# Mutating a minibinder against a GlcG-related protein

The target is a GlcG-related adenosylcobalamin biosynthesis protein from Pseudomonadota.

Target sequence: MRFMLVSILMAISMAATARAEPPPSIKIGQLTIETALQMARAALDECRKAGYQVAVTVVDRDGVTQLSERDTLAAPVASTISFEKAYTSAMFEAKGSDLAKFPDRAGLGSANAHLLFSAGSVPIKAGGYFYGAIGVSGTPSGALDEQCAQAGLNAVSDALEMQ

Starting binder, 75 residues: HIPRFTLNFAGFSLPGDTPEEMAEAIVEAFKKFETPRLIAEPVLPRMKSRGFDPEDIAEVKEAIDELLDEHEANS

The two are predicted to dock like this:
Amino acid sequence: MRFMLVSILMAISMAATARAEPPPSIKIGQLTIETALQMARAALDECRKAGYQVAVTVVDRDGVTQLSERDTLAAPVASTISFEKAYTSAMFEAKGSDLAKFPDRAGLGSANAHLLFSAGSVPIKAGGYFYGAIGVSGTPSGALDEQCAQAGLNAVSDALEMQ
Amino acid sequence: HIPRFTLNFAGFSLPGDTPEEMAEAIVEAFKKFETPRLIAEPVLPRMKSRGFDPEDIAEVKEAIDELLDEHEANS
């Protein structure tokens, strides 16, 4: 019993974990363009039901645009703003409404011209994957913009979860 | 010299040859802000999304918390 206890303590004290080598590749989540189109249309349609014509941008996990759509009478600047909202949501992996409350939003916005800390975007997370983000601009409020973005995500989230 | 760890996060270059050095770069980048701990929180899921080893992420997190605790104690 004394030798067995000493052997256990020595085995525990000598059990140094070697750091594993990084894998040669990783798997990432990437929306198909068909899914991105479905999401963006649902977001645009939600805003139309509220009486507004908007711009919608879907970016991937790197903040690179997969889809940009602008409703017929939506202001041209709404395309730029919806991109900046989607980009920022993707970078921080957070909703625009949460990011709009960051105390440091002004200082962070100076660090990167694409950062816009405003409501109107949601990250696309489903089934353990991060796909990117969707952003909306063109309603009177960032909250309504974000409701439209959320409706876009809701339109595809069950399909993304079931993969 | 190309650092072993590199992350570009929201316009910040966050390099290091060890998890501790990367944590130092993160804290140095954010300590000037009003809420550096809040800004640093999304860096960890971003590291995961970029394929960092979970053990390295855990070491970076521990080092960030330690450095920010020291920064707050000295502020």
């Amino acid at each position: 019993m004394r030798f067995m206890l000493v052997s256990i303590l020595m085995a525990i004290s000598m059990a140094a974990t070697a750091r594993a080598e990084p894998p040669p590749s990783i798997k990432i989540g990437q929306l198909t363009i068909e899914t991105a189109l479905q999401m963006a249309r649902a977001a645009l349609d939600e805003c139309r039901k509220a009486g507004y014509q908007v711009a919608v941008t879907v970016v991937d996990r790197d903040g690179v645009t997969q889809l940009s759509e602008r409703d017929t009478l939506a202001a041209p600047v709404a395309s730029t703003i919806s991109f900046e909202k989607a980009y920022t949501s993707a970078m921080f992996e957070a909703k625009g409404s949460d990011l709009a409350k960051f105390p440091d939003r002004a200082g962070l916005g100076s660090a990167n011209a694409h950062l816009l800390f405003s409501a109107g975007s949601v990250p696309i997370k489903a089934g353990g994957y991060f796909y990117g983000a969707i952003g909306v601009s063109g309603t009177p409020s960032g909250a309504l913009d974000e409701q439209c973005a959320q409706a876009g995500l809701n339109a595809v989230s069950d399909a993304l979860e079931m993969q | 010299h190309i650092p072993r760890f590199t992350l570009n996060f929201a316009g910040f270059s966050l390099p290091g040859d060890t998890p501790e050095e990367m944590a130092e770069a993160i804290v140095e980048a954010f300590k000037k802000f009003e809420t550096p701990r809040l800004i640093a929180e999304p860096v960890l899921p971003r590291m995961k999304s970029r394929g960092f080893d979970p053990e390295d992420i855990a070491e970076v997190k521990e080092a960030i918390d330690e450095l920010l605790d020291e920064h707050e104690a000295n502020s």

All structures here are computed, so read every effect on binding as a prediction, not a measurement.

1. The first variant combines F33R and E59D. The binder's loop residue Phe33 rests against target Asp104, Gly107 and Leu108, while Glu59, in its third helix, forms a salt bridge with target Arg19. The predicted verdict is an impaired binder. No reliable pose emerges, and either mutation could be responsible, so the starting design remains the running best.

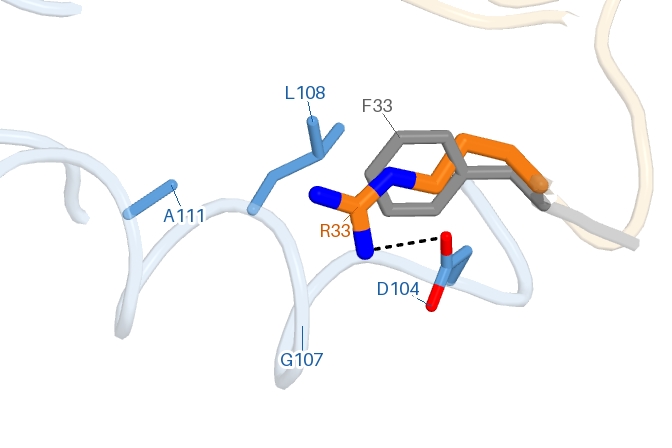
F33R beside target Asp104, Gly107, Leu108 and Ala111, with the old side chain gray, the new one orange and the target's residues blue. These views use one predicted model apiece and draw its polar contacts as dashes; the text goes by what most predictions agree on, which may be fewer bonds.

2. T35S changes a binder loop residue that touches target Pro103 and makes hydrogen bonds to Asp104, one through the backbone. Binding is predicted to stay about the same. Serine keeps only the backbone bond, suggesting that the other contacts add little. Thr35 stays.

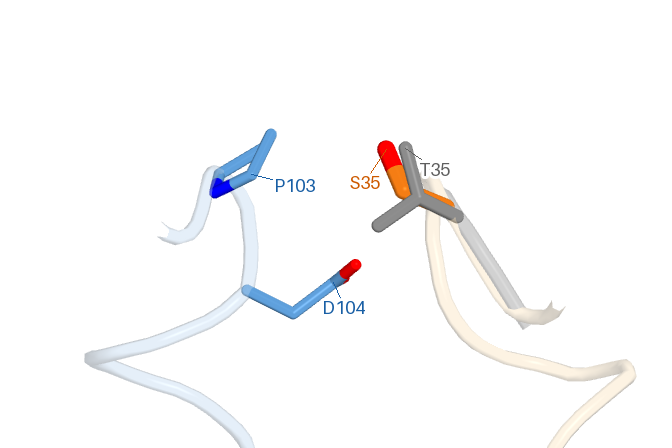
T35S with target Pro103 and Asp104.

3. Through F33L alone, the binder exchanges the ring lying on target Asp104, Gly107 and Leu108, and its predicted affinity falls. The complex cannot be placed with confidence. Leucine is also hydrophobic, so a broad, flat ring may be what matters: it can lie close against a helix where glycine leaves room. Phe33 is kept.

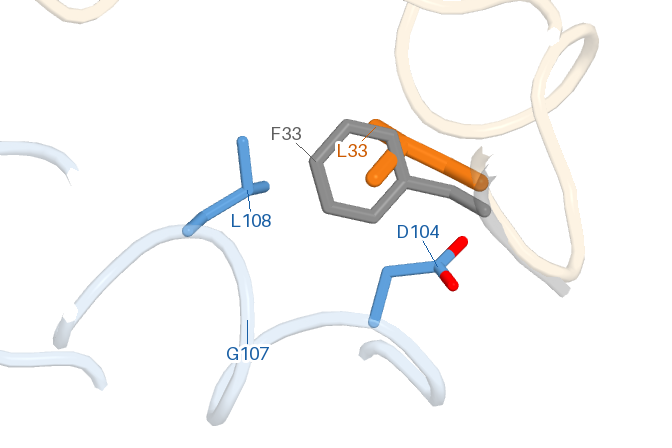
F33L with target Asp104, Gly107 and Leu108.

4. Consider P42S, in the binder's second helix, where proline contacts target Phe92. The predicted call is greatly enhanced binding. Serine still touches Phe92, and binder Arg50 now packs against target Arg61. Proline cannot donate a backbone hydrogen bond, so replacing it may let the helix settle better on the target. This variant becomes the running best.

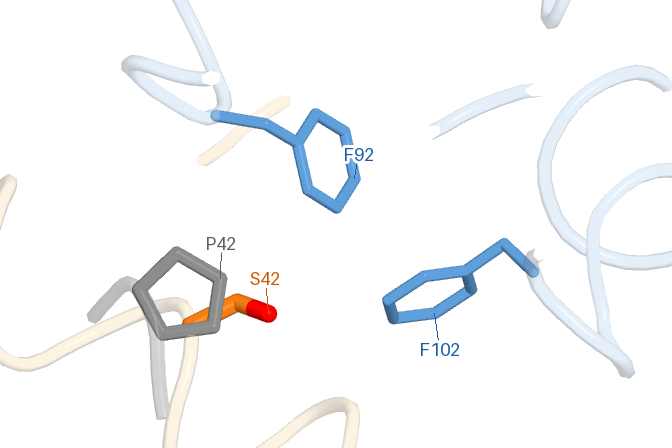
P42S with target Phe92 and Phe102.

5. Next is P45I, replacing a proline of the same helix that lies against target Glu93. The modelled verdict is an improved binder. Isoleucine meets the same glutamate, so no new partner explains the gain; a more regular helix is a plausible cause. P45I joins the running best.

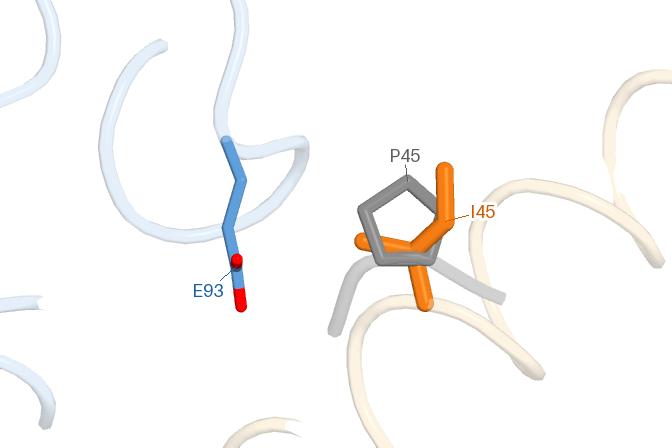
P45I with target Glu93.

6. F9L and I45V come together. Phe9, on the binder's first strand, contacts target Phe92, and Ile45 contacts target Glu93. Binding is predicted to be essentially unchanged. Both smaller side chains keep their partners, and binder Arg50 takes over from Arg46 in hydrogen bonding to the backbone of target Arg61. The preserved packing may explain the tolerance in this setting. Neither mutation is retained.

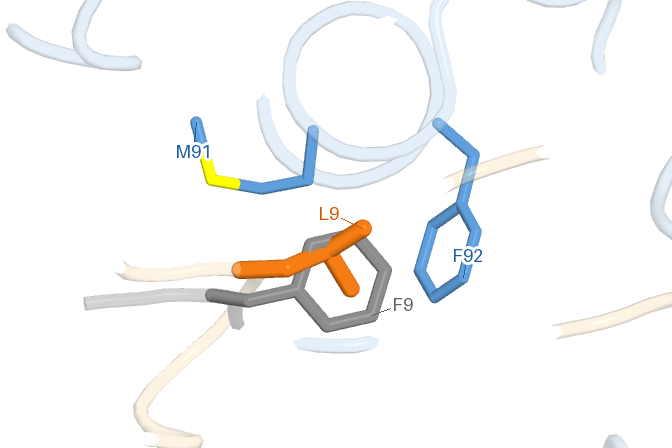
F9L with target Met91 and Phe92.

7. With E34I, the binder changes a loop glutamate that makes a backbone hydrogen bond to target Asp104 while holding a like charge near it. Predicted affinity holds steady. Isoleucine preserves the bond and packs against target Pro103 and Asp104. The charge repulsion was probably mild, and Glu34 stays.

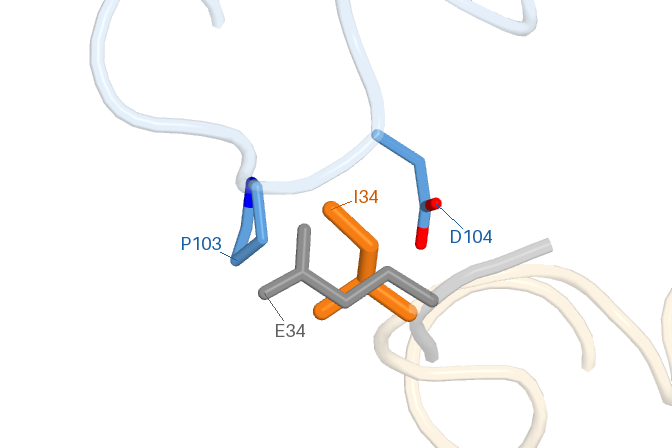
E34I with target Pro103 and Asp104.

8. Now take E34P, at the same residue bonded to target Asp104. The prediction is reduced binding. Proline touches Asp104 but loses the backbone hydrogen bond, and binder Ala10 loses contact with target Met91. Because isoleucine kept the bond and was tolerated, the backbone seems more important here than the side chain. The mutation is dropped.

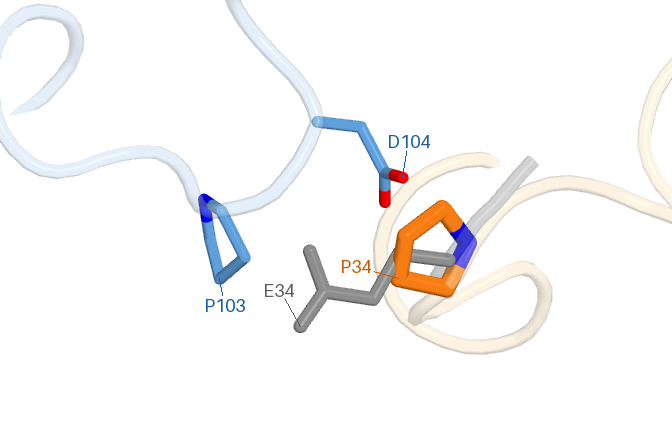
E34P with target Pro103 and Asp104.

9. This variant pairs F9M with R46Y. Binder Phe9 sits against target Phe92; Arg46, in the second helix, lies on target Met91 and hydrogen bonds to the backbone of target Arg61. The predicted verdict is a severely impaired binder. Met9 and Tyr46 retain the packing partners, but the hydrogen bond and positive charge are gone. That loss may matter, though the two mutations cannot be separated. Both are discarded.

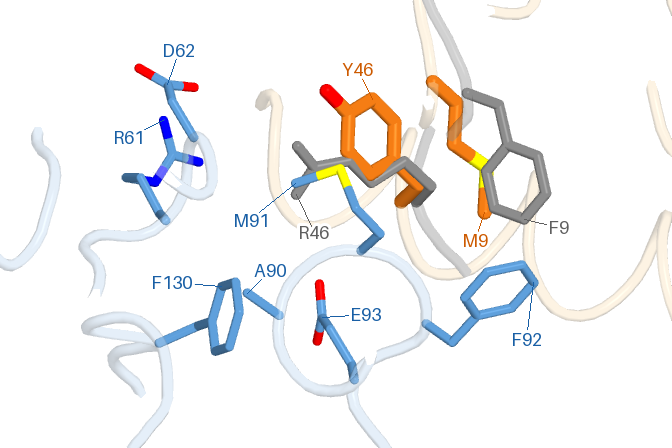
R46Y and F9M with target Arg61, Asp62, Ala90, Met91, Phe92, Glu93 and Phe130.

10. T35S returns, now alongside Ser42 and Ile45, with threonine still touching target Pro103 and hydrogen bonding to Asp104. The calculations predict little change in binding. Serine keeps the backbone bond and, this time, the Pro103 contact. Threonine's additional hydrogen bond again looks dispensable, and the running best is unchanged.

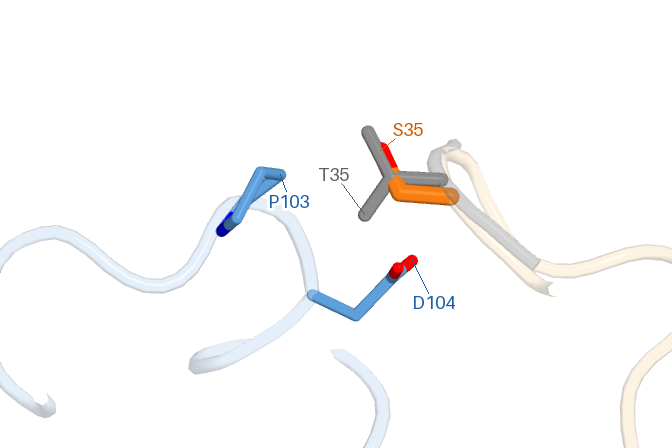
T35S with target Pro103 and Asp104.

11. R46K alters the binder arginine that reaches target Met91 and the Arg61 backbone, and computed affinity stays level. Lysine still lies on Met91, but hydrogen bonds to the backbone of target Ala90 and forms a salt bridge with target Glu93. Binder Ala10 loses its Met91 contact. A long, positive side chain apparently has more than one way to fit here. Arg46 remains.

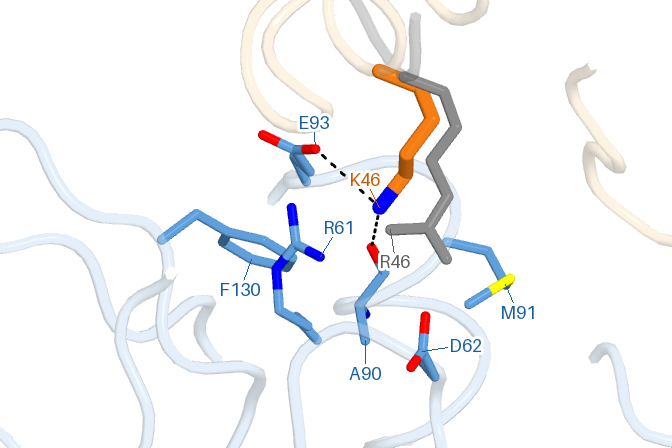
R46K with target Arg61, Asp62, Ala90, Met91, Glu93 and Phe130.

12. Look next at A10I with F33Y, both in binder loops. Ala10 touches target Met91 and Leu115 and makes a backbone hydrogen bond to Asn112; Phe33 covers target Asp104, Gly107 and Leu108. The predicted call is enhanced binding. Ile10 keeps alanine's contacts and adds target Phe92, while Tyr33 keeps the ring's partners; binder Phe12 loses contact with target Leu108. Fuller hydrophobic packing at position 10 could explain the gain, but neither mutation is tested alone. Both enter the running best.

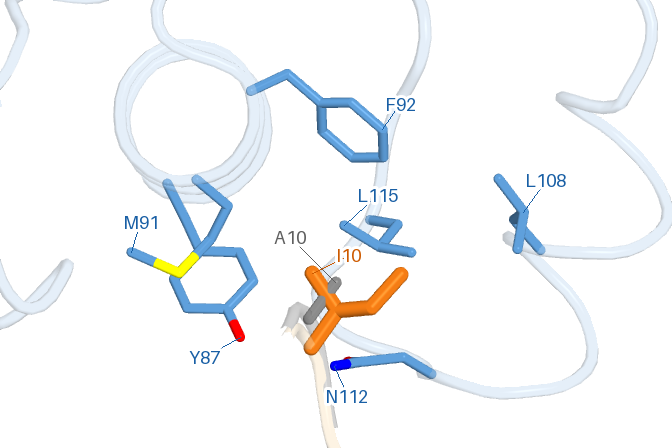
A10I with target Tyr87, Met91, Phe92, Leu108, Asn112 and Leu115.

13. The next pair is R46E and E59S. Binder Arg46 engages target Met91 and the Arg61 backbone, and binder Glu59 pairs with target Arg19. The modelled verdict is a much poorer binder, with no dependable pose. One mutation reverses a charge and the other removes a salt-bridge partner, so either could contribute. Neither is kept.

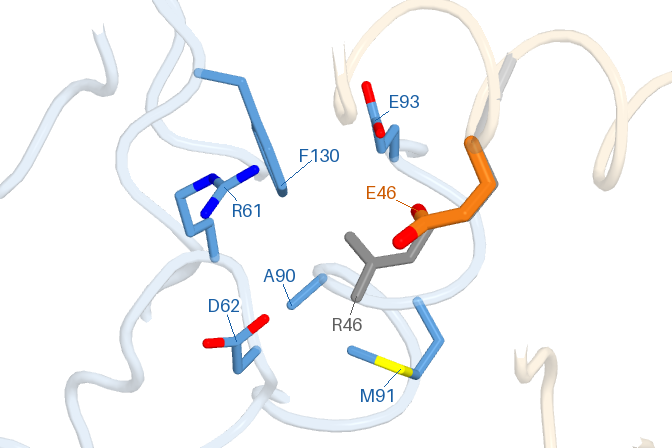
R46E, with the variant laid onto the earlier design's pose, near target Arg61, Asp62, Ala90, Met91, Glu93 and Phe130.

14. F30M lies in the binder's first helix, where phenylalanine only grazes target Leu108. Binding is predicted to remain much as it is. Methionine makes no consistent target contact, and binder Phe12 comes away from target Ala111. Position 30 seems peripheral to the interface, and Phe30 stays.

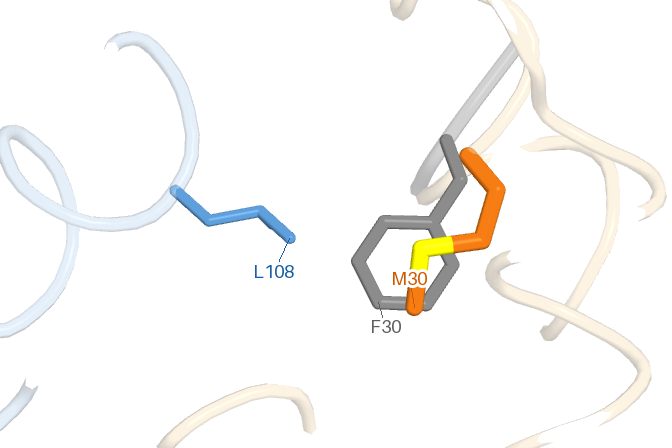
F30M with target Leu108.

15. Through E34K, the binder reverses the charge of the residue whose backbone bonds to target Asp104. Expected affinity hardly moves. Lysine keeps that bond and rests against Asp104, but forms no salt bridge. Glutamate, isoleucine and lysine thus fare alike, supporting a mainly backbone role for this position. E34K is not adopted.

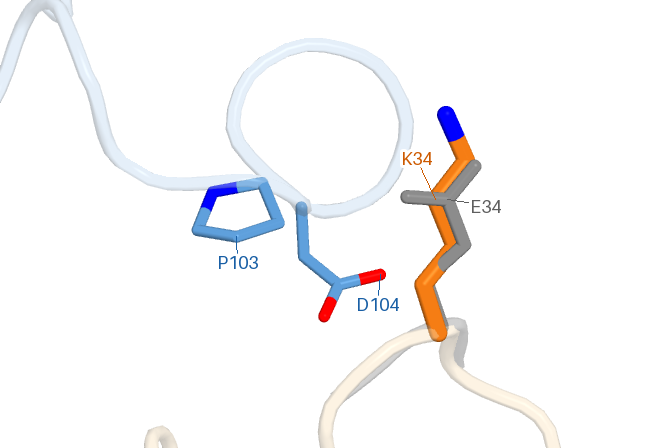
E34K with target Pro103 and Asp104.

16. Consider R4Y, in a loop near the binder's amino terminus, where arginine sits close to the like-charged target Arg19. The prediction is sharply reduced binding. Tyrosine finds no lasting target contact, and the binder shifts its pose. The contacts do not explain why removing an apparent repulsion should cost so much. Arg4 is retained.

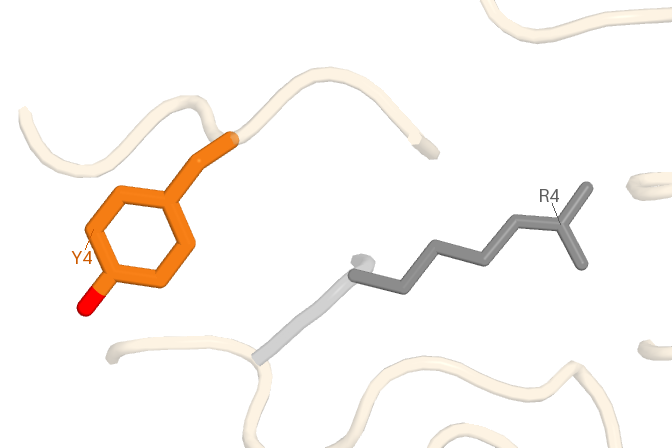
R4Y, with the old binder laid onto the new pose and no target residue near enough to draw.

17. Here R46E appears alone, replacing the binder's link to target Met91 and the Arg61 backbone. The predicted verdict is a badly impaired binder, again without a trustworthy pose. This mutation therefore suffices for a loss like that of variant 13. Glutamate cannot donate the hydrogen bonds that arginine and lysine do, and target Glu93 and Asp62 probably repel it. Arg46 stays.

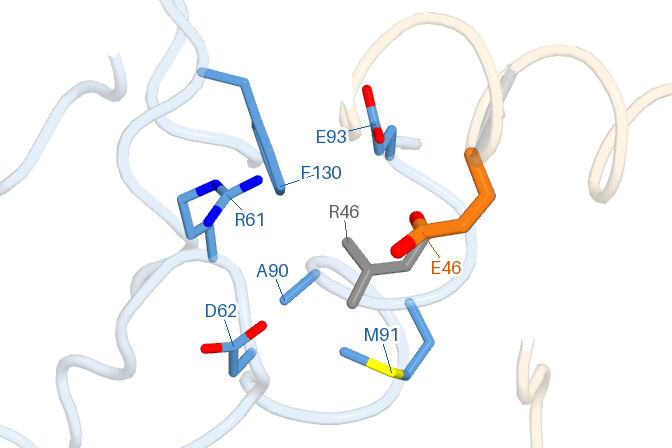
R46E, with the variant laid onto the earlier design's pose, near target Arg61, Asp62, Ala90, Met91, Glu93 and Phe130.

18. F9L, on its own, replaces the binder ring that meets target Phe92. It is predicted to weaken binding greatly. Leucine has no stable target contact, and the pose moves. Yet variant 6 tolerated Leu9, with Val45 and before Ile10 and Tyr33 arrived. The effect evidently depends on the surrounding sequence, perhaps because neighboring Ile10 changes the packing around Phe92. Phe9 is kept.

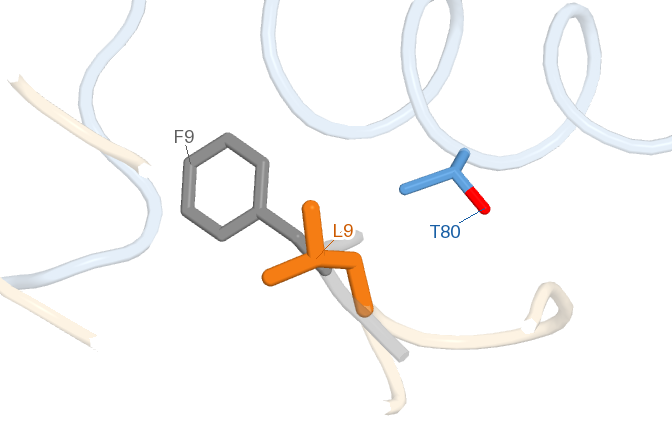
F9L, with the old binder laid onto the new pose, near target Thr80.

The best design overall is variant 12, carrying A10I, F33Y, P42S and P45I. It is predicted to bind far better than the starting design, with a confidently modelled interface.

Final binder: HIPRFTLNFIGFSLPGDTPEEMAEAIVEAFKKYETPRLIAESVLIRMKSRGFDPEDIAEVKEAIDELLDEHEANS

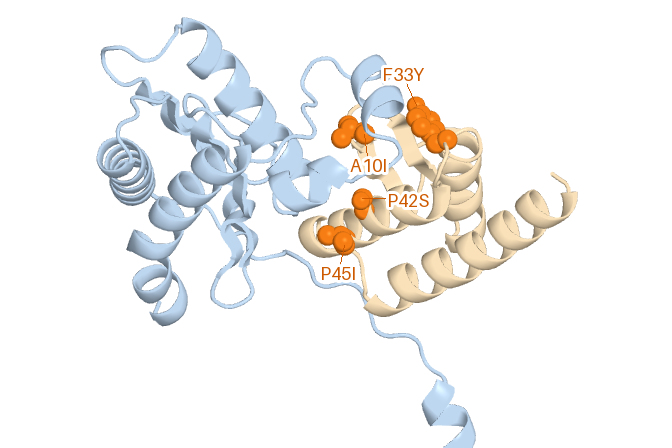
The final complex, with the target pale blue, the binder pale orange and the side chains that differ from the start as orange spheres.

Against this target, the predictions favor hydrophobic cover for its Met91, Phe92 and Leu115, supplied by binder Phe9 and Ile10. They favor an aromatic ring at binder position 33, over target Gly107 and Leu108. Binder positions 34 and 35 allow some side-chain variety, provided their backbone hydrogen bonds to target Asp104 survive.

In the binder's second helix, the predictions favor serine at 42 and isoleucine at 45 over proline, and arginine or lysine at 46, near target Met91 and Glu93. The final model also packs binder Leu38 and Ile39 against target Phe102, and forms salt bridges from binder Arg50 to target Asp62 and from binder Asp56 and Glu59 to target Arg19, although none of these binder residues is tested alone.

The predictions argue against proline at binder position 34, glutamate at 46, leucine at 33, tyrosine at 4 and, in the final setting, leucine at 9.